The target is a polymerase beta nucleotidyltransferase domain-containing protein from Saganbacteria, possibly a single domain of the full protein.

Target sequence: MFKRKLKMVTKEKADKVVDEIKKAVEPDEIYLFGSYVSGQTKENSDLDICIIKNDVKDKHQLLLKAKKSLINIGLPIDMLLFSKEGFTRRQNIWGSVQYEIFHKGRKVYGK

Starting binder, a 67-residue minibinder: MEEEDLEKFKDLLERMKEANSPKEFEKLLKEAQKILRFVSENSSKSVLKYFVYLFNKMLDIKEEKLN

Predicted starting complex, target first:
């Protein structure tokens, strides 16, 4: 086995990211979306993650906590955070980021 | 051309922000989405990203006004 490029998003790294977010954030749901899900990952592609969590008092602080928990994984990560109601309100509006996540993404945690 | 589409798109987005009824909002939304789809099919990725950015920013601003 030859050394593989470590800059690519692998399933193993994606799974680890999901596990770390579950611990740090205690989310209600997690979606992956973007190039990883569509199968168009390139070297240096971001892993795009949507976190759904209700009753967040300080969205900025929570996202910072999540980003800190992921600093040693070695992936560029793009994270979004919505309440369930906020996500649901836009999930069928074509052109919204929530539409892309709901219809083209992959739910990897939650109901 | 893209400049004309952008000016029309921005006008629709401003009217959506100020819309007073769900029916008016939905009518303007469908017009804006027609432009967004046209751009997605006929323009570069960077131009599309700017239109998408404006569209999603409008959605955020509209929600702030309702709160």
């Amino acid at each position: 086995m030859f050394k593989r490029k470590l800059k690519m998003v692998t399933k193993e790294k994606a799974d680890k990211v999901v596990d770390e977010i579950k611990k740090a954030v205690e989310p209600d749901e997690i979606y992956l979306f973007g190039s990883y899900v569509s199968g168009q990952t390139k070297e240096n592609s971001d892993l795009d993650i949507c976190i759904i969590k209700n009753d967040v008092k300080d969205k900025h602080q929570l996202l910072l906590k999540a980003k800190k928990s992921l600093i040693n994984i070695g992936l560029p990560i793009d994270m979004l955070l919505f309440s369930k109601e906020g996500f649901t309100r836009r999930q069928n509006i074509w052109g919204s980021v929530q539409y892309e996540i709901f219809h083209k993404g992959r739910k990897v945690y939650g109901k | 051309m893209e400049e004309e589409d952008l000016e029309k798109f921005k006008d629709l987005l401003e009217r959506m922000k100020e819309a007073n009824s769900p029916k008016e909002f939905e009518k303007l939304l469908k017009e804006a989405q027609k432009i967004l789809r046209f751009v997605s099919e006929n323009s570069s990725k960077s131009v599309l990203k700017y239109f998408v950015y404006l569209f999603n920013k409008m959605l955020d601003i509209k929600e702030e006004k309702l709160n």

The site centres on the target's loop from Ile93 to Ser96, flanked by helical Arg89, Arg90 and Val97. The binder meets it with its second and third helices. All structures and binding effects here come from computer prediction, not from experiment. Each design edits the binder that is best so far, called the parent.

Problem: Does p.Gln33Asn with p.Arg37Asn make a weaker or stronger partner for the target?

Solution: Much weaker, the prediction says, with no reliable placement. In the parent, both second-helix residues lie against target Trp94, and Gln33 hydrogen-bonds to its backbone. Asparagine may be too short for these roles, though either edit could be responsible.

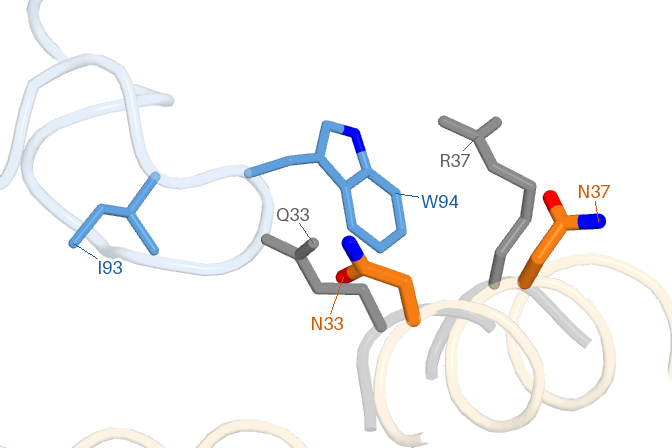
Edits p.Gln33Asn and p.Arg37Asn on the parent's pose near Ile93 and Trp94, with old side chains gray, new ones orange and target residues blue. Each close-up shows one of several predicted models, with close polar atoms joined by dashes; some don't hold up in repeat predictions, and the text doesn't count them.

Problem: Is a design with p.Leu36Ala, p.Phe55Leu, p.Asn56Phe and p.Leu59Phe better, worse or the same for binding?

Solution: Far worse, by prediction, and its position is uncertain. In the parent, Leu36 touches target Trp94. On the third helix, Phe55 covers target Ile93 and Gly95, Asn56 hydrogen-bonds to the Gly95 and Val97 backbone, and Leu59 meets Arg90 and Ser96. Reshaping them all probably spoils the fit.

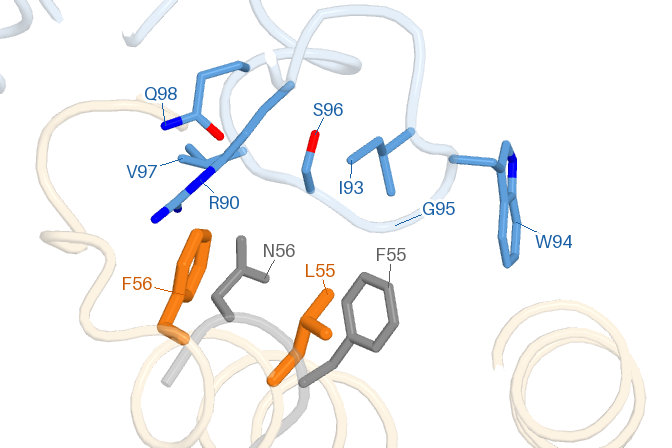
Edits p.Asn56Phe and p.Phe55Leu on the parent's pose, beside target Arg90 and Ile93 through Gln98.

Problem: Up, down or flat: how do p.Arg37Leu and p.Glu63Ile affect binding?

Solution: Sharply down in the model, which finds no convincing arrangement. The parent's Arg37 rests on target Trp94, while Glu63, on the third helix, forms salt bridges with Arg89 and Arg90. Isoleucine cannot pair with those charges, a plausible but unisolated cause.

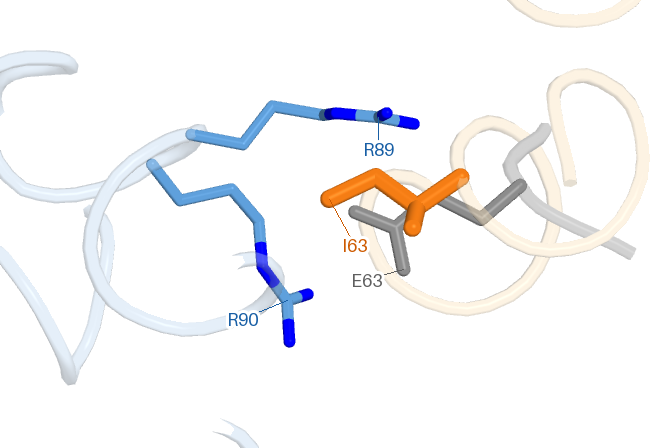
Edit p.Glu63Ile with target Arg89 and Arg90.

Problem: Does p.Leu28Thr weaken or strengthen the partnership?

Solution: Neither, as predicted. This second-helix position makes no lasting target contact with either side chain. Elsewhere, binder Leu59 gains target Ile93, while Asn56 loses its Ser96 contact and Val97 hydrogen bond. The parent stays.

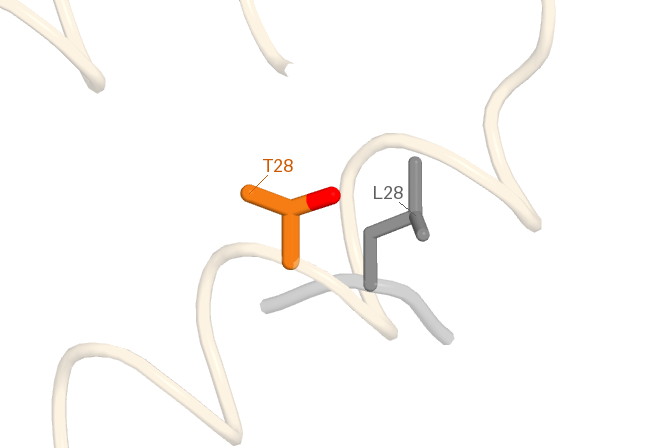
Edit p.Leu28Thr, with no target residue near enough to draw.

Problem: Is p.Leu36Phe with p.Leu59Lys better, worse or the same?

Solution: Much worse, with no dependable binding mode predicted. Phenylalanine may crowd target Trp94, which Leu36 touches. Lysine brings positive charge to where Leu59 lies against target Arg90, so repulsion is another candidate.

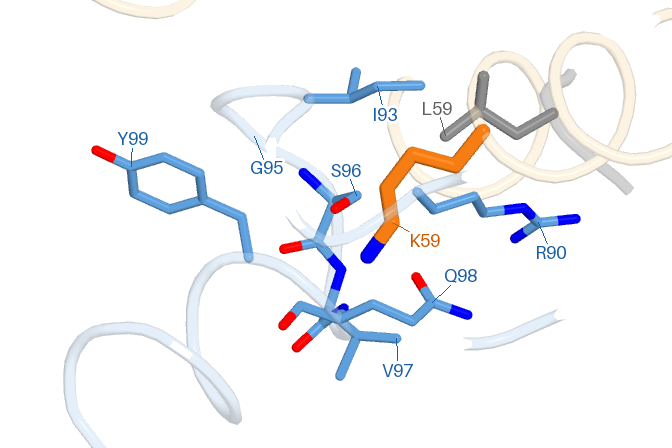
Edit p.Leu59Lys on the parent's pose, near target Arg90, Ile93 and Ser96.

Problem: Up, down or flat for p.Ser40Pro?

Solution: Predicted binding goes far down, and the placement becomes unreliable. Binder Ser40 only grazes target Trp94, so lost contact explains little. Proline lacks the backbone hydrogen that helices rely on and probably distorts the second helix.

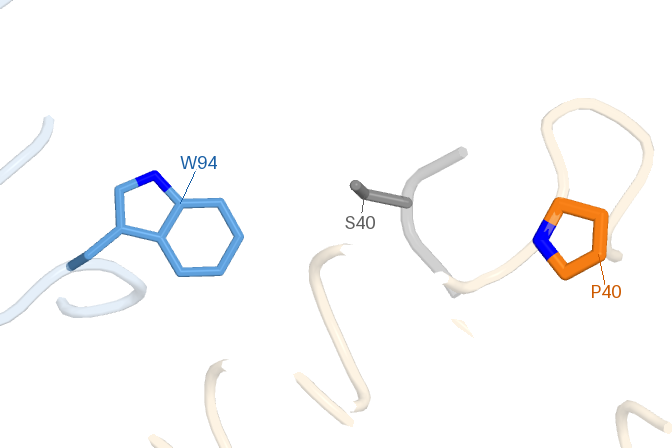
Edit p.Ser40Pro on the parent's pose, beside target Trp94.

Problem: Do p.Lys27Gln and p.Val52Arg give a weaker or stronger partner?

Solution: Stronger, the model suggests. Position 27 stays clear of the target. On the third helix, Val52 only brushes target Gly95, whereas Arg52 reaches along Ser96 and Val97 to a salt bridge with Glu100. Binder Lys49 also pairs with target Asp48 and Asp78, although Asn56 loses its Gly95 bond and Leu59 its Ser96 contact. Arginine's reach and charge are the likelier cause, and both edits enter the new parent.

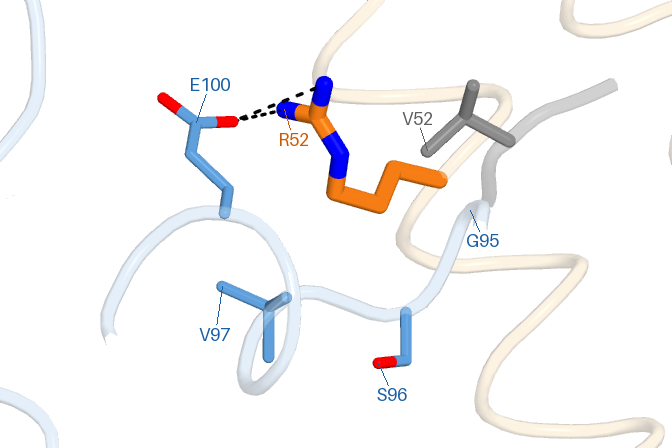
Edit p.Val52Arg with target Gly95, Ser96, Val97 and Glu100.

Problem: Is p.Arg37Phe with p.Lys45Leu better, worse or the same?

Solution: About the same, by prediction. Phe37 lies on target Trp94 as arginine does, suggesting that a broad side chain matters more than charge there. On the third helix, Lys45's hydrogen bond to target Gln40 gives way to a faint leucine contact with Ser35. Neither edit is kept.

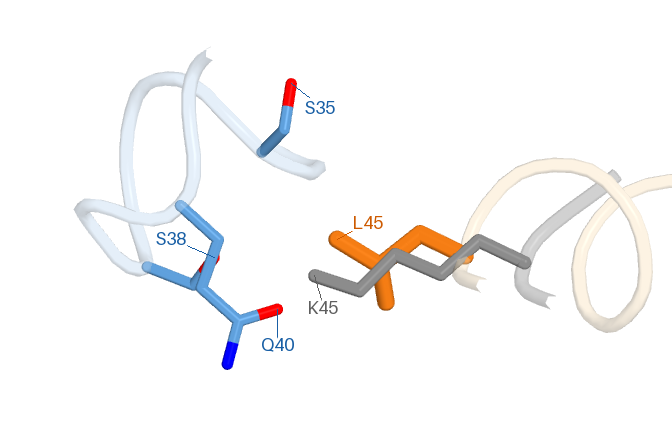
Edit p.Lys45Leu with target Ser35, Ser38 and Gln40.

Problem: Does p.Phe55Lys send binding up, down or leave it flat?

Solution: Steeply down, the model says, with no credible docking. The parent's Phe55 covers target Ile93, Gly95 and Ser96. Lysine probably fails to replace that flat, nonpolar surface, and these residues offer it no opposite charge.

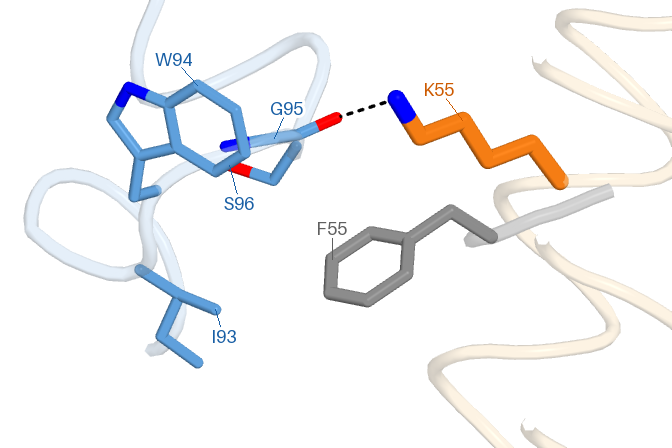
Edit p.Phe55Lys with target Ile93 through Ser96.

Problem: Is the p.Asn56Thr design a weaker or stronger partner?

Solution: Much weaker, as computed. Yet Thr56 keeps asparagine's contact with target Val97 and adds a hydrogen bond to its backbone, while binder Lys45 settles against target Gln40. These contacts do not explain the drop. Threonine's branched shape may suit the helix poorly.

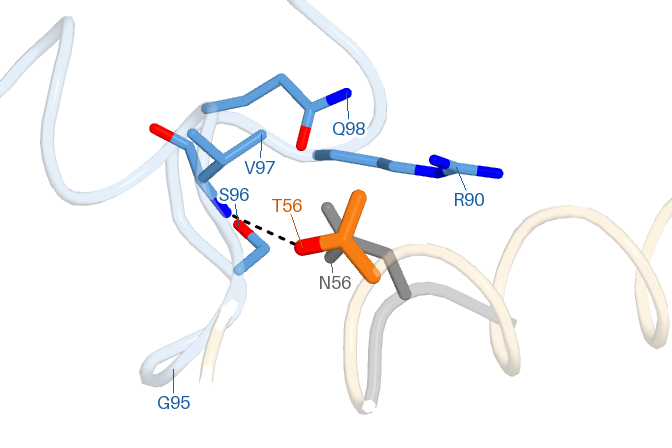
Edit p.Asn56Thr with target Arg90 and Gly95 through Gln98.

Problem: Is p.Asn56Gln better, worse or the same?

Solution: Better, by prediction. Where Asn56 simply touches target Val97, Gln56 lies against Ser96 and Val97 and hydrogen-bonds to both the Val97 backbone and Gln98. Threonine also makes the Val97 bond, so glutamine's extra reach is the likelier advantage. This design becomes the parent.

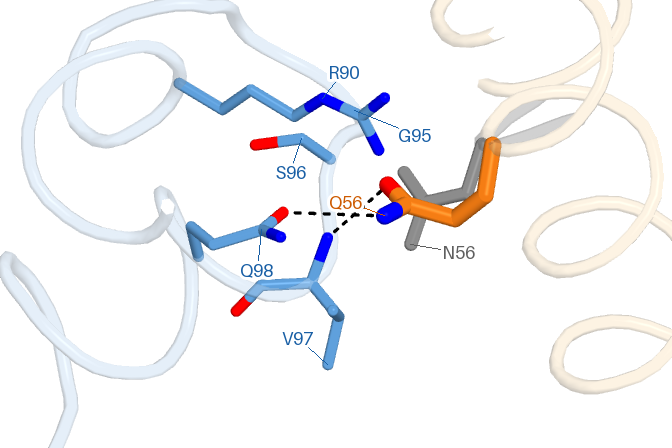
Edit p.Asn56Gln with target Arg90 and Gly95 through Gln98.

Problem: Up, down or flat for p.Leu36Met, p.Arg37His, p.Lys49Gly and p.Glu63Leu together?

Solution: Far down in the prediction, with no trustworthy placement. The edits alter both residues 36 and 37 against target Trp94 and remove the charges pairing Lys49 with target Asp78 and Glu63 with Arg89 and Arg90. Their separate costs are unknown.

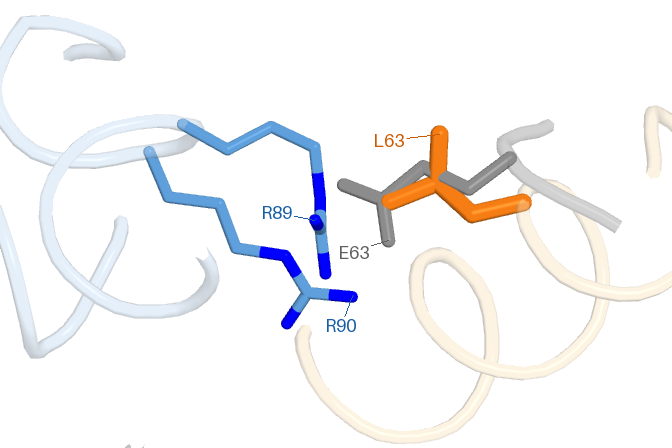
Edit p.Glu63Leu on the parent's pose, with target Arg89 and Arg90.

Problem: Does p.Lys45Arg make a weaker or stronger partner?

Solution: Weaker, the model indicates. Lys45 only skims target Ser35 and Gln40, while Arg45 forms salt bridges with Asp48 and Glu100. However, binder Leu59 loses target Ile93. Perhaps the new pairing shifts the helix, so added salt bridges need not help.

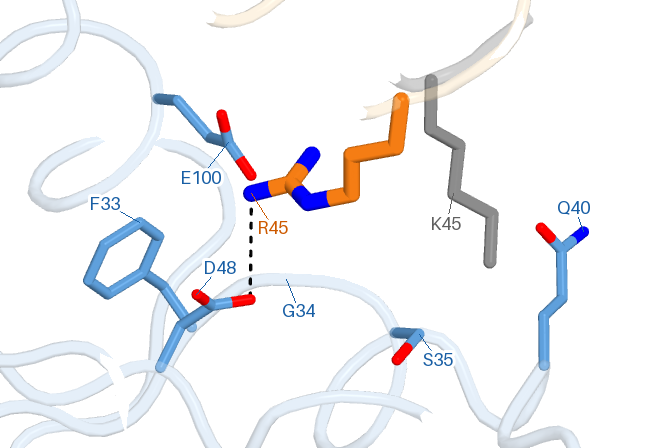
Edit p.Lys45Arg with target Ser35, Gln40, Asp48 and Glu100.

Problem: Is a design with p.Lys10Glu, p.Asn20Lys, p.Lys57Glu and p.Glu63Asp better, worse or the same?

Solution: Worse, as modelled. Positions 10, 20 and 57 have no stable target contact. Asp63 keeps the salt bridges to target Arg89 and Arg90 but loses glutamate's packing against Arg89, while binder Leu59 gains a backbone hydrogen bond to Arg90. The shorter side chain or the distant charge changes could be responsible.

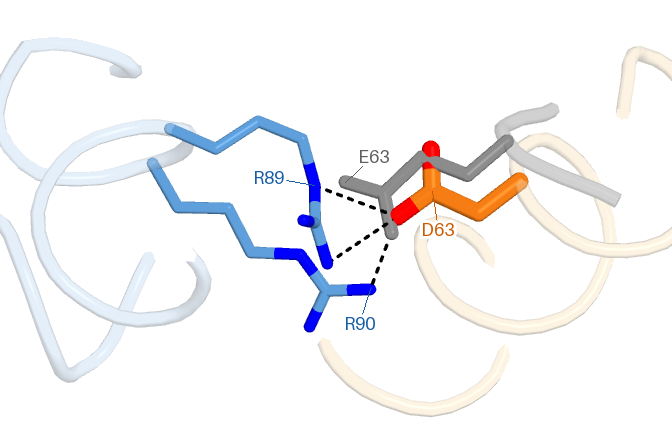
Edit p.Glu63Asp with target Arg89 and Arg90.

Problem: Up, down or flat for p.Lys8Glu, p.Leu13Val, p.Met16Gln and p.Lys45Tyr?

Solution: Up, by prediction. The first three edits lie in the first helix, without steady target contact. Tyr45 replaces lysine's glancing contacts by lying against target Gly34 and Glu100 and hydrogen-bonding to Glu100. Its ring and hydroxyl plausibly help, though it is not tested alone. All four edits pass into the new parent.

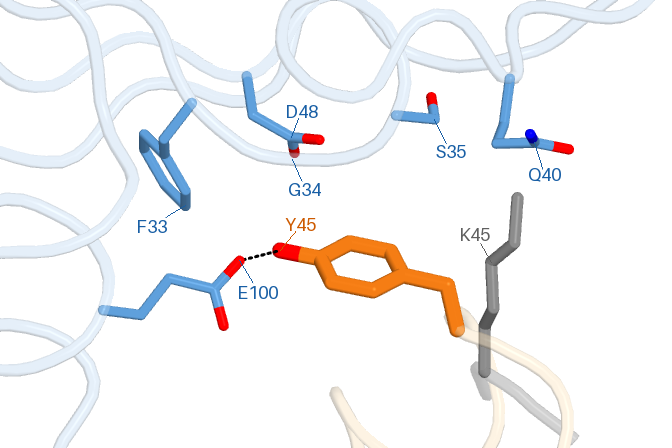
Edit p.Lys45Tyr with target Gly34, Ser35, Gln40 and Glu100.

Problem: Is the p.Phe51Ala design a weaker or stronger partner?

Solution: Weaker, it is predicted. Neither side chain holds a target contact, but neighbouring Arg52 loses target Ser96. Phe51 may support the third helix within the binder.

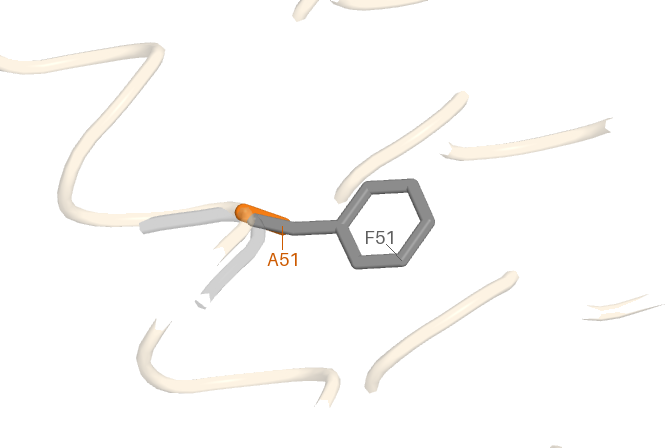
Edit p.Phe51Ala, with no target residue close enough to show.

Problem: Is a design with p.Leu36Phe, p.Tyr45Thr, p.Lys49His and p.Leu59Tyr better, worse or the same?

Solution: Far worse in the model, which cannot place it reliably. Rings replace the leucines that meet target Trp94 and Gly95, and Arg90 and Ile93. Tyr45's bond to target Glu100 and Lys49's pairing with Asp46, Asp48 and Asp78 are also at stake. No single cause is isolated.

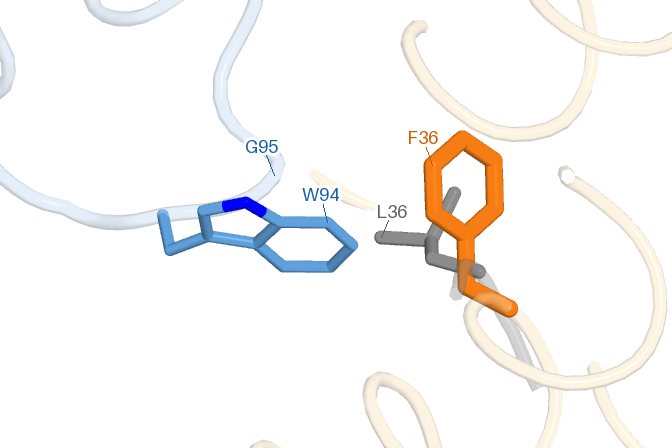
Edit p.Leu36Phe on the parent's pose, with target Trp94 and Gly95.

The best design carries p.Lys8Glu, p.Leu13Val, p.Met16Gln, p.Lys27Gln, p.Lys45Tyr, p.Val52Arg and p.Asn56Gln. It is predicted to bind far better than the start, with a confidently modelled interface.

Final sequence: MEEEDLEEFKDLVERQKEANSPKEFEQLLKEAQKILRFVSENSSYSVLKYFRYLFQKMLDIKEEKLN

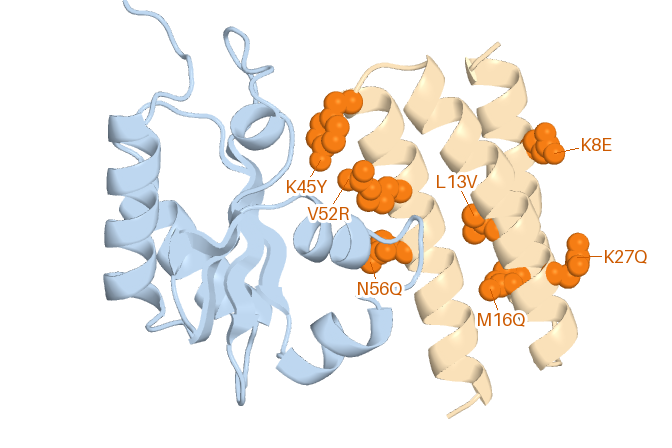
The final complex, with the target pale blue, the binder pale orange and side chains that differ from the start as orange spheres.

The predictions favor a binder that closely covers the target's Trp94 loop. Binder Gln33, Leu36 and a broad side chain at 37 meet Trp94, aromatic Phe55 and nonpolar Leu59 cover Ile93, and long, polar Gln56 reaches Val97 and Gln98. On either side, the favored charges complement the target: Lys49 faces its aspartates, Arg52 joins Tyr45 at Glu100, and Asp60 and Glu63 face the Arg89–Arg90 patch.

The predictions disfavor proline at binder position 40, arginine at 45, alanine at 51, lysine at 55 and threonine at 56. Replacing Leu36 or Leu59, or removing the charge at 63, also looks risky, although that evidence comes only from combined edits.